# Reshaping a nanobody against a DUF1844 domain-containing protein

The target, a DUF1844 domain-containing protein: MAEETLSNEQQTELLFMQLVMMFQGMAMQQLGKVMNPMTQKVERDLGQAKNFIDLLSMLEAKTKGNLTDNEEKLLQQSLFDLRMNYVDEMKKADSPEESSESAENAEPKAPADTEETTESETTEGEDSAS

The starting nanobody, numbered sequentially along its chain: QVQLVESGGGLVQAGGSLRLSCAASGSIFSILIMGWYRQAPGKQREVVATSNSRGYAKYADSVKGRFTISRDNDKNTVDLQMNNLKPEDTADYYCRALIEDRFGEWDFYWGQGTQVTVSS

Here is the predicted structure of the unmutated complex.
């Protein structure tokens, strides 16, 4: 082990769960729930959010019957939560004059944000979001 | 066209039970999520319970332990078993479904609602 090393099966499970968490994080960024660490901006693009959710849906379909209980639990929870968040965000877009901006569920705290480094003056791009 | 039809509402005394049922019909490719929402007079519509096709379910805190959601994927139905009903459960109950078509597009559907009245 390192007699404490994980078995091949445990390692594969961890890698699968890491993949699921990565796509969940990307979808949450595009739902406007998490800051993009590369741009240091909160971005929102519902089309891209749906694309990441659809990738997880494809993963669910291609792995049907081949997941451990832990893998299945994480995948189902991730898809459920992302789909519900997507629906909530889509409702805000359909009713912009009334969307209660305070109604988003559990937006995570800006995790790492000590400051607005996006203030470097040449990167005015935060206003041109679409 | 997709239609959601609720049934099972009515008048019940506090502490009693009711079972709501919702059936989806029409051109249905895949139902991702089905659930129950409720709206009491003068209040906003709120989620009660939702479930995906694989048995994962979520409940509002006010109904945990008293209500149980279940789906029958072959019949495209979702049921809500409501036990130990309280007067504050009085509301119109609505079925909602998130449905994916064969092109991967999502559509949301509501039922017309069924009234539940819980008397003291």
């Amino acid at each position: 082990m390192a007699e404490e090393t994980l078995s091949n099966e445990q390692q594969t499970e961890l890698l699968f769960m890491q993949l699921v968490m990565m796509f969940q994080g990307m979808a949450m960024q595009q739902l406007g729930k998490v800051m993009n660490p590369m741009t240091q901006k909160v971005e929102r693009d519902l089309g891209q959010a749906k694309n990441f959710i659809d990738l997880l849906s494809m993963l669910e379909a291609k792995t049907k019957g081949n997941l451990t209980d832990n893998e299945e639990k994480l995948l189902q929870q991730s898809l459920f939560d992302l789909r519900m968040n997507y629906v909530d965000e889509m409702k805000k877009a359909d009713s912009p004059e009334e969307s209660s901006e305070s109604a988003e569920n559990a937006e995570p705290k800006a995790p790492a944000d000590t400051e607005e480094t996006t203030e470097s003056e040449t990167t005015e791009g935060e206003d041109s979001a679409s | 066209q997709v239609q959601l039809v609720e049934s099972g509402g009515g008048l019940v005394q506090a502490g009693g039970s009711l079972r709501l049922s919702c059936a989806a019909s029409g051109s249905i490719f895949s139902i991702l999520i089905m659930g129950w929402y409720r709206q009491a007079p003068g209040k906003q519509r709120e989620v009660v319970a939702t479930s995906n096709s694989r048995g994962y379910a979520k409940y509002a805190d006010s109904v945990k332990g008293r209500f149980t959601i279940s789906r029958d994927n072959d019949k495209n139905t979702v049921d809500l078993q409501m036990n130990n009903l309280k007067p504050e459960d009085t509301a119109d109950y609505y079925c909602r479904a998130l449905i994916e078509d064969r092109f991967g597009e999502w559509d949301f559907y509501w039922g017309q609602g069924t009234q539940v009245t819980v008397s003291s």

Every structure and binding outcome here is predicted by computation, not measured.

## CDR2 and the surface around target F80

Predicted binding of the target deteriorates sharply after the binder mutation K58W. In the template, meaning the best design so far, this CDR2 lysine rests against target F80 and forms a salt bridge with target D81. The mutant has no reliably modelled position on the target. Tryptophan removes the charge and adds a broad, rigid ring, and either change could be responsible. The starting nanobody remains the template.

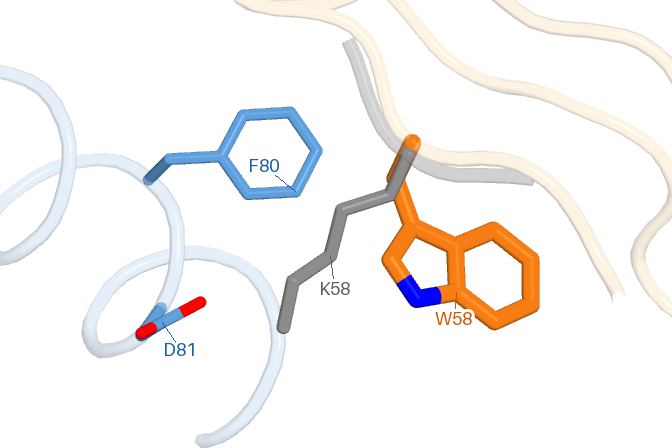
Binder K58W, with the old side chain in gray, the new one in orange, and target F80 and D81 in blue. Throughout, dashed lines are the polar contacts of just the one model drawn; the text goes by what most predictions agree on, which may be fewer bonds.

Next come Y56K, K58N and E100R; relative to the template, predicted binding falls steeply. Binder Y56 normally lies against target Q77 and F80, while E100, in CDR3, sits near the like-charged target D54. Arginine might relieve that repulsion, but the mutant also gives up the tyrosine ring and the positive charge facing D81. No dependable complex emerges, and the mutations are dropped.

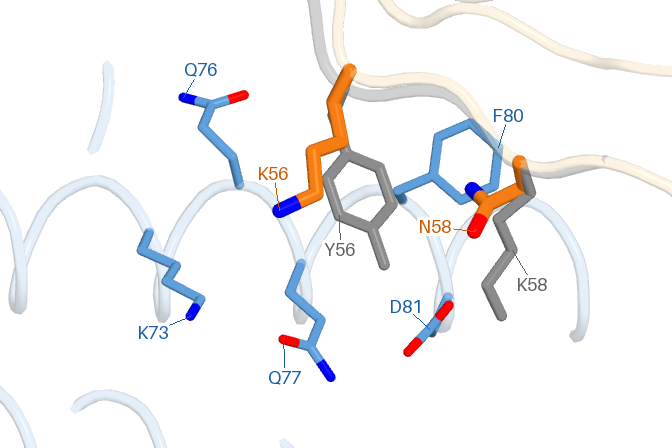
Binder K58N and Y56K on the template's pose, near target Q77, F80 and D81.

As a result of Y56K, K58F and G104H, computed affinity decreases greatly. The same CDR2 positions change, now alongside a CDR3 glycine whose backbone hydrogen-bonds to target K50. Glycine allows bends that other residues resist, so histidine may distort the loop. With the mutant's placement uncertain, that possibility cannot be separated from the changes near target F80, and the template stands.

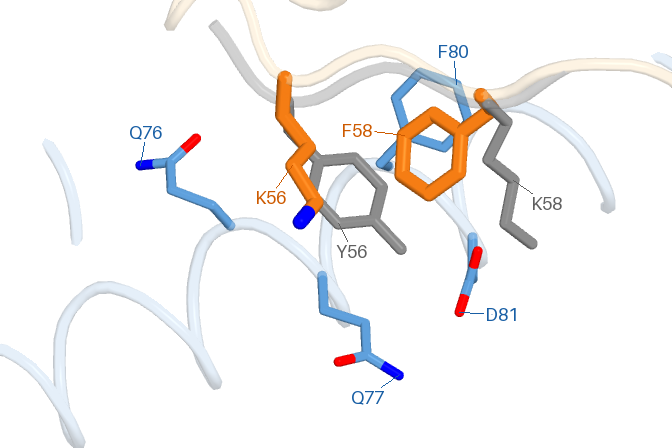
Binder K58F and Y56K on the template's pose, beside target Q76, Q77, F80 and D81.

The modelled grip of the mutant carrying S53R, R54Y and K58L neither tightens nor loosens appreciably. The binder docks differently. Its Y54 lies against target E60, A61 and K64, replacing the arginine's salt bridges to E60 and E72. Binder L58 only grazes target K73, Q76 and Q77, and the previously unengaged position 53 brings a positive charge near target R83. Losing the charge at 58 is thus tolerable in another orientation, but the template is kept.

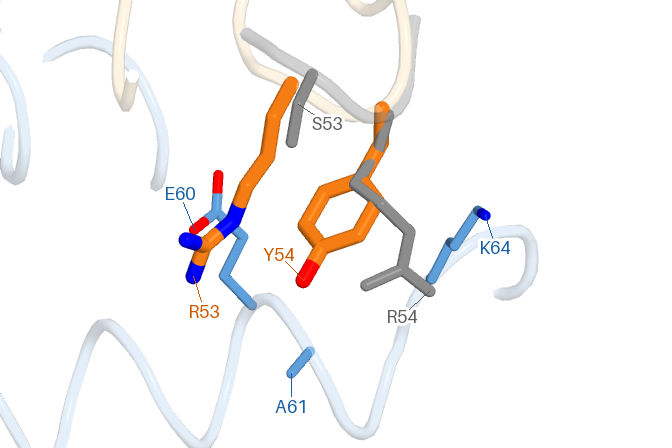
Binder R54Y and S53R in the mutant's pose, with target E60, A61 and K64.

Predicted binding improves after Y56L, K58R, W106I and D107L, and this mutant becomes the template. Although the binder sits differently, L56 still covers target Q77 and F80, and R58 preserves both the F80 contact and the D81 salt bridge. In CDR3, I106 keeps the tryptophan's contacts with target K50 and Y86 but not those with I53 and R83. Binder position 107 has no lasting contact before or after. Conserving the chemistry around F80 plausibly helps, though no single mutation can take the credit.

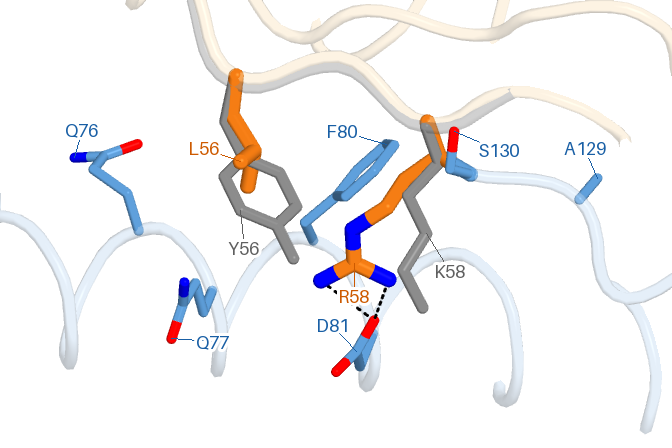
Binder K58R and Y56L in the mutant's pose, with target Q76, Q77, F80 and D81.

With I33F, R58G and L98Y, predicted binding is far weaker than the template's. Binder I33, in CDR1, nestles against target F80 and M84, and L98, in CDR3, against target R83 and V87. Aromatic rings may crowd these sites, while glycine removes the side chain that reaches target D81. The mutant cannot be placed with confidence and is set aside.

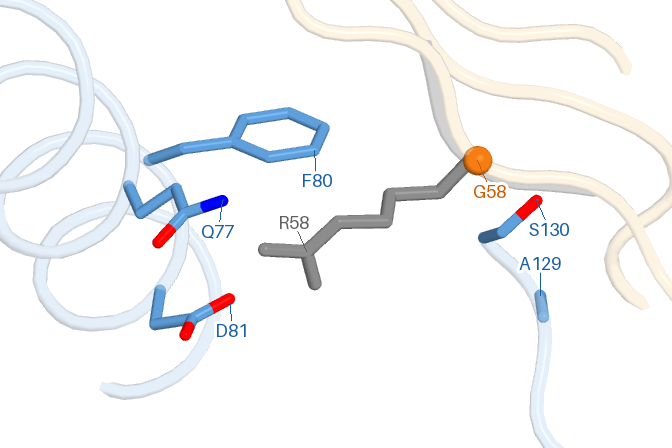
Binder R58G on the template's pose, near target Q77, F80 and D81.

## CDR1, CDR3 and the helix around target V87

As a result of F108A alone, predicted affinity increases, giving a new template. The CDR3 phenylalanine leans on target V87 and K91, whereas alanine merely brushes V87, and the binder takes up a different orientation. One reading is that the ring obstructs a better fit elsewhere. A side chain that touches the target is not necessarily helping.

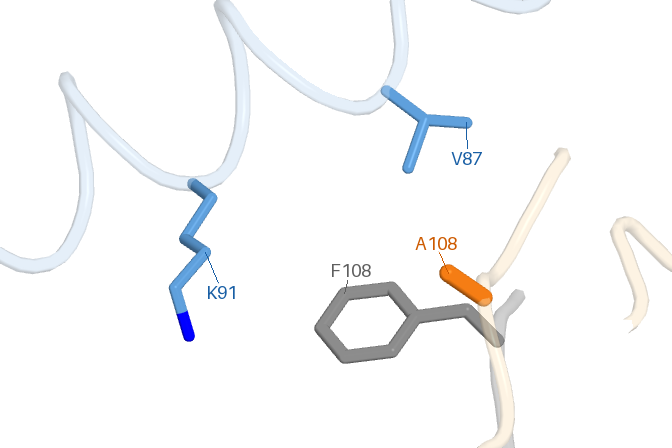
Binder F108A beside target V87 and K91.

The computed grip of the L32W, R96V and L98W mutant stays about the same. Binder L32 touches only target R83, but W32 also reaches K50, I53, Y86 and V87. Meanwhile, V96 loses the arginine's salt bridge to target D88, and W98 keeps target V87 while releasing R83 and M84. The binder shifts, and its N52 trades a hydrogen bond to target Q76 for contact with F80. Gains and losses may cancel, and the template is unchanged.

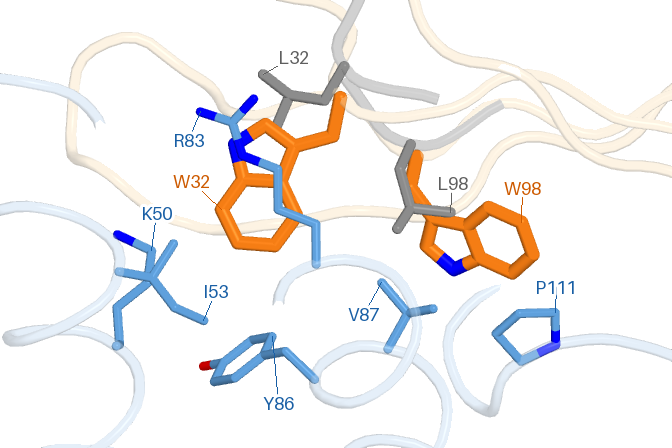
Binder L32W and L98W in the mutant's pose, with target K50, I53, R83, Y86 and V87.

Predicted binding deteriorates severely after R96Q, L98K and G104Y, which are not carried forward. These CDR3 mutations remove the charge paired with target D88, put a charge where leucine meets the nonpolar target M84 and V87, and enlarge the glycine bonded to target K50. Each is a plausible liability, but there is no trustworthy bound structure to distinguish them.

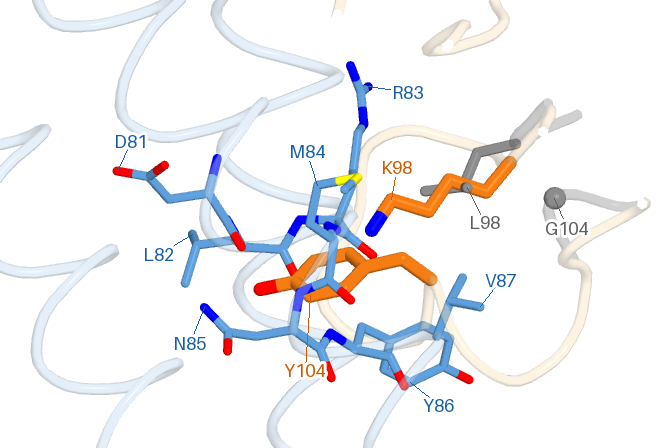
Binder L98K and G104Y on the template's pose, along target residues D81 to V87.

For I33L, N52V, L56M and L98M, expected binding drops far below the template's, and no convincing complex forms. The swaps at 33, 56 and 98 stay hydrophobic but reshape the surface facing target F80, M84 and V87. Valine at 52 cannot supply asparagine's side-chain hydrogen bonding, so the link to target Q76 is one suspect among several. The whole set is discarded.

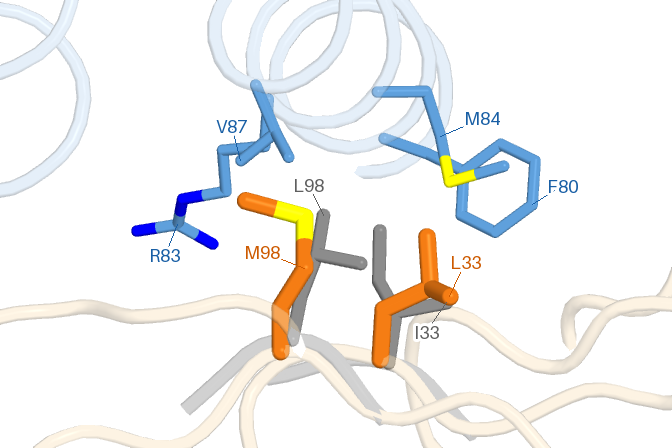
Binder L98M and I33L on the template's pose, with target F80, R83, M84 and V87.

As a result of L32F, A57T and L98I, modelled affinity increases, and the mutant takes over as template. Binder F32 meets target R83 as leucine did, and an aromatic face can pair well with arginine's flat, charged end. Binder I98 retains target M84 and V87 but leaves R83, while position 57 stays out of steady contact. As the binder shifts, its A108 replaces I106 against V87. A closer fit is plausible, but these modest changes do not reveal which mutation matters.

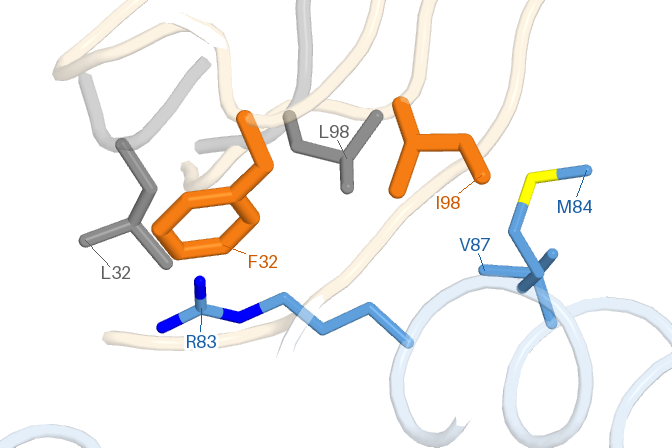
Binder L98I and L32F beside target R83, M84 and V87.

## Polar contacts around target Q76 and K50

The predicted grip of the R54K mutant is essentially unchanged. Binder R54 forms salt bridges with target E60 and E72 and lies along Q76. Lysine keeps only the Q76 contact, and a shift brings binder N52 against target F80. The salt bridges seem to contribute little overall, perhaps because water competes for these charges, which also fits the earlier mutant containing R54Y. The template keeps arginine.

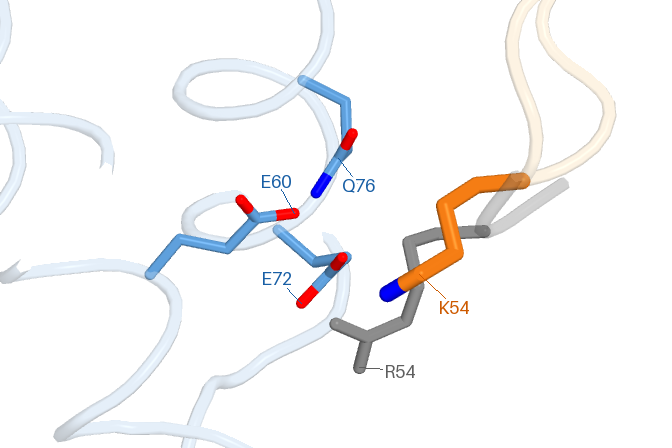
Binder R54K with target E60, E72 and Q76.

Computed binding deteriorates greatly after N52H, R58Q and R96A. The original residues provide the hydrogen bond to target Q76 and the salt bridges to target D81 and D88. Disturbing polar links all along this helix may explain why the mutant finds no well-defined position. An earlier mutant tolerates losing the D88 bridge, so that loss is a less likely sole cause. None of the mutations is kept.

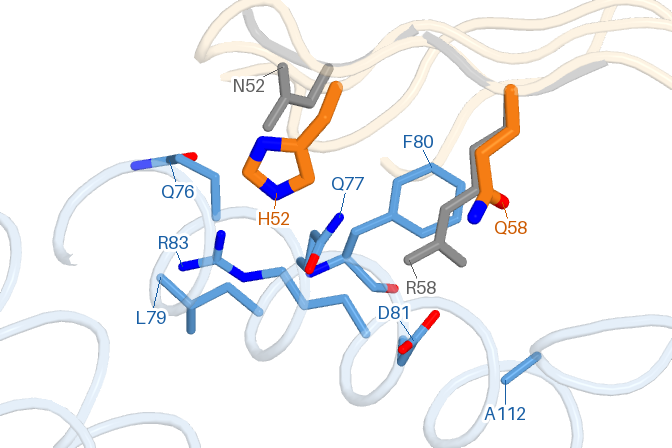
Binder R58Q and N52H on the template's pose, near target Q76, F80 and D81.

Next is G104P; relative to the template, predicted binding weakens drastically, so glycine stays. The backbone of binder G104 hydrogen-bonds to target K50, whereas the proline mutant yields no credible docking. Proline's ring restricts the backbone and may prevent the turn that CDR3 needs. This single mutation shows that position 104 is sensitive in its own right.

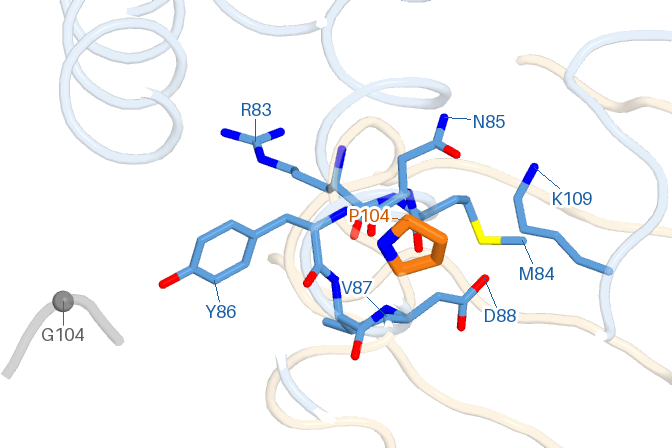
Binder G104P on the template's pose, with target residues R83 to D88.

With E105N, predicted affinity holds roughly level. This CDR3 glutamate only skims target K50 and Y86, and asparagine skims K50 alone. The binder shifts, bringing its N52 against target F80. Although glutamate near lysine looks attractive, such a glancing contact appears to matter little. The template retains E105.

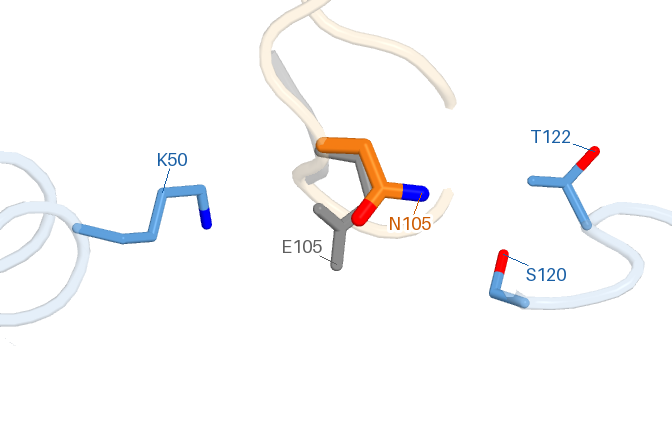
Binder E105N in the mutant's pose, with target K50, S120 and T122.

## Across the helical face at target F80 and R83

The modelled grip of the F32L, L56H, G104L and I106P mutant loosens greatly. Binder H56 leaves target Q77 and F80, stays against Q76 and hydrogen-bonds to E72. Binder L32 still meets target R83, L104 keeps the backbone bond to target K50, and P106 adds target V87 to K50 and Y86. In the shifted complex, binder E105 even gains a hydrogen bond to Y86. Uncovering F80 or straining CDR3 may be costly, but the contacts do not clearly explain so large a loss. The template stands.

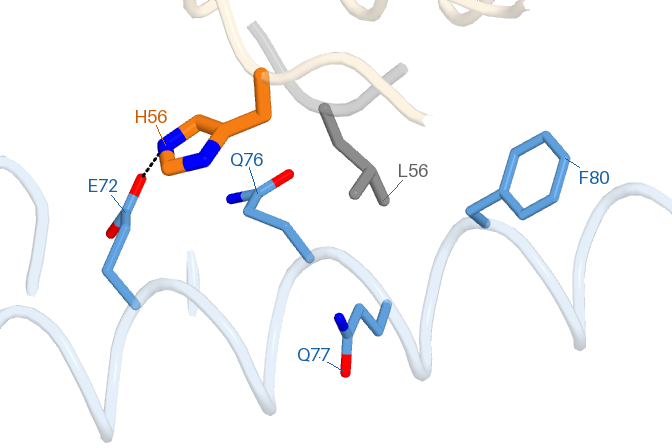
Binder L56H among target E72, Q76, Q77 and F80.

Predicted binding deteriorates steeply after F32D, I33T and R96D, and no secure placement is found. Aspartate at 32 could attract target R83 but sacrifices the ring resting there. Threonine brings a polar group to the hydrophobic target F80 and M84, and aspartate at 96 would face its own charge in target D88. Poorer packing and repulsion may both contribute, and the mutant is dropped.

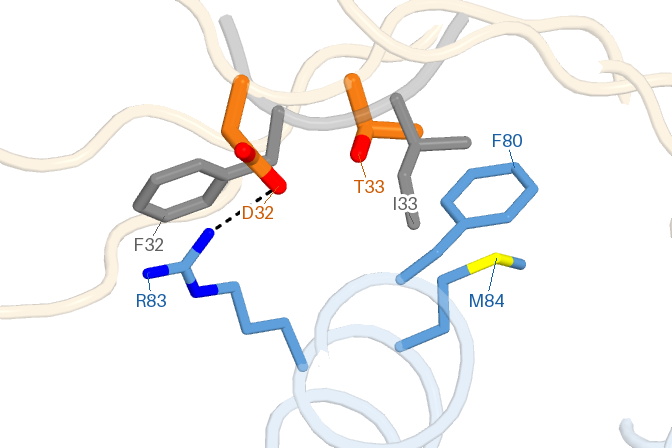
Binder I33T and F32D beside target F80, R83 and M84.

For N52H alone, computed binding is much poorer than the template's. Binder N52 hydrogen-bonds to target Q76, while histidine lies against F80 in a shifted complex. The lost bond is probably not the whole explanation, since the mutant containing L32W also loses it at little net cost. The bulkier ring may fit poorly here, and asparagine is retained.

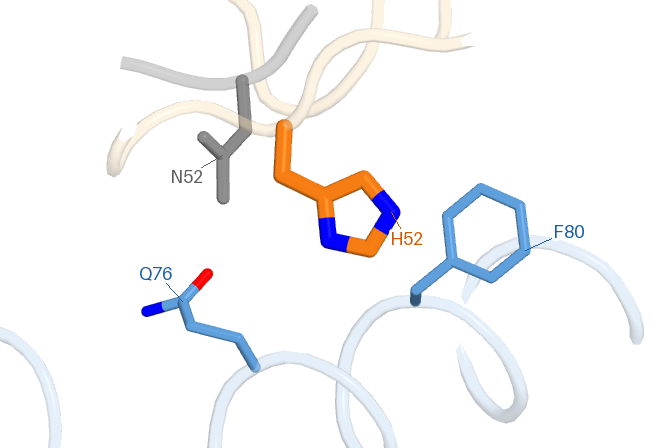
Binder N52H with target Q76 and F80.

## The whole interface

The best design is the template established by L32F, A57T and L98I, which also inherits Y56L, K58R, W106I, D107L and F108A. It is predicted to bind far better than the starting nanobody, through a confidently modelled interface.

Its sequence: QVQLVESGGGLVQAGGSLRLSCAASGSIFSIFIMGWYRQAPGKQREVVATSNSRGLTRYADSVKGRFTISRDNDKNTVDLQMNNLKPEDTADYYCRAIIEDRFGEILAYWGQGTQVTVSS

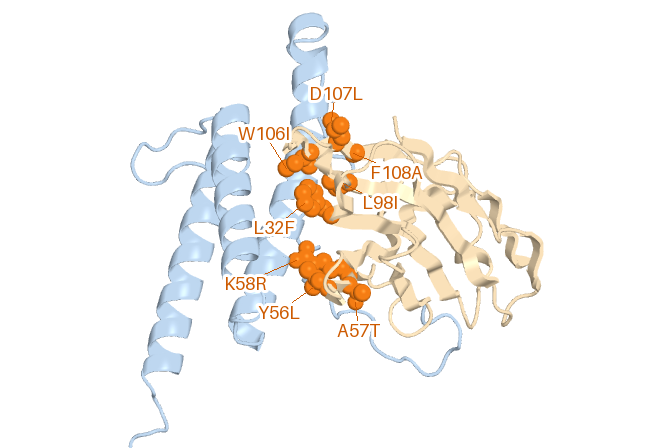
The final complex, with the target in pale blue, the binder in pale orange and side chains that differ from the start as orange spheres.

The predictions favor a binder that covers the target's helical strip of F80, M84 and V87 with modestly sized, mostly nonpolar side chains: I33, T50, L56 and I98, with a small alanine at 108. Beside this strip, an aromatic F32 suits target R83, and I106 lies against target K50 and Y86.

Around that core, they favor a long, positive side chain at binder 58 for target F80 and D81, a compact asparagine at 52 for target Q76, and glycine at 104, whose backbone meets target K50. Binder R96 complements target D88, though it is replaceable in at least one combination, and binder positions 54 and 105 tolerate the changes tried.

The clearest things to avoid in the binder, each predicted from a single mutation, are tryptophan at 58, histidine at 52, proline at 104 and phenylalanine at 108. Combined mutations also caution, less firmly, against polar or charged residues at 33, 56 and 98, and against an acidic residue facing target D88.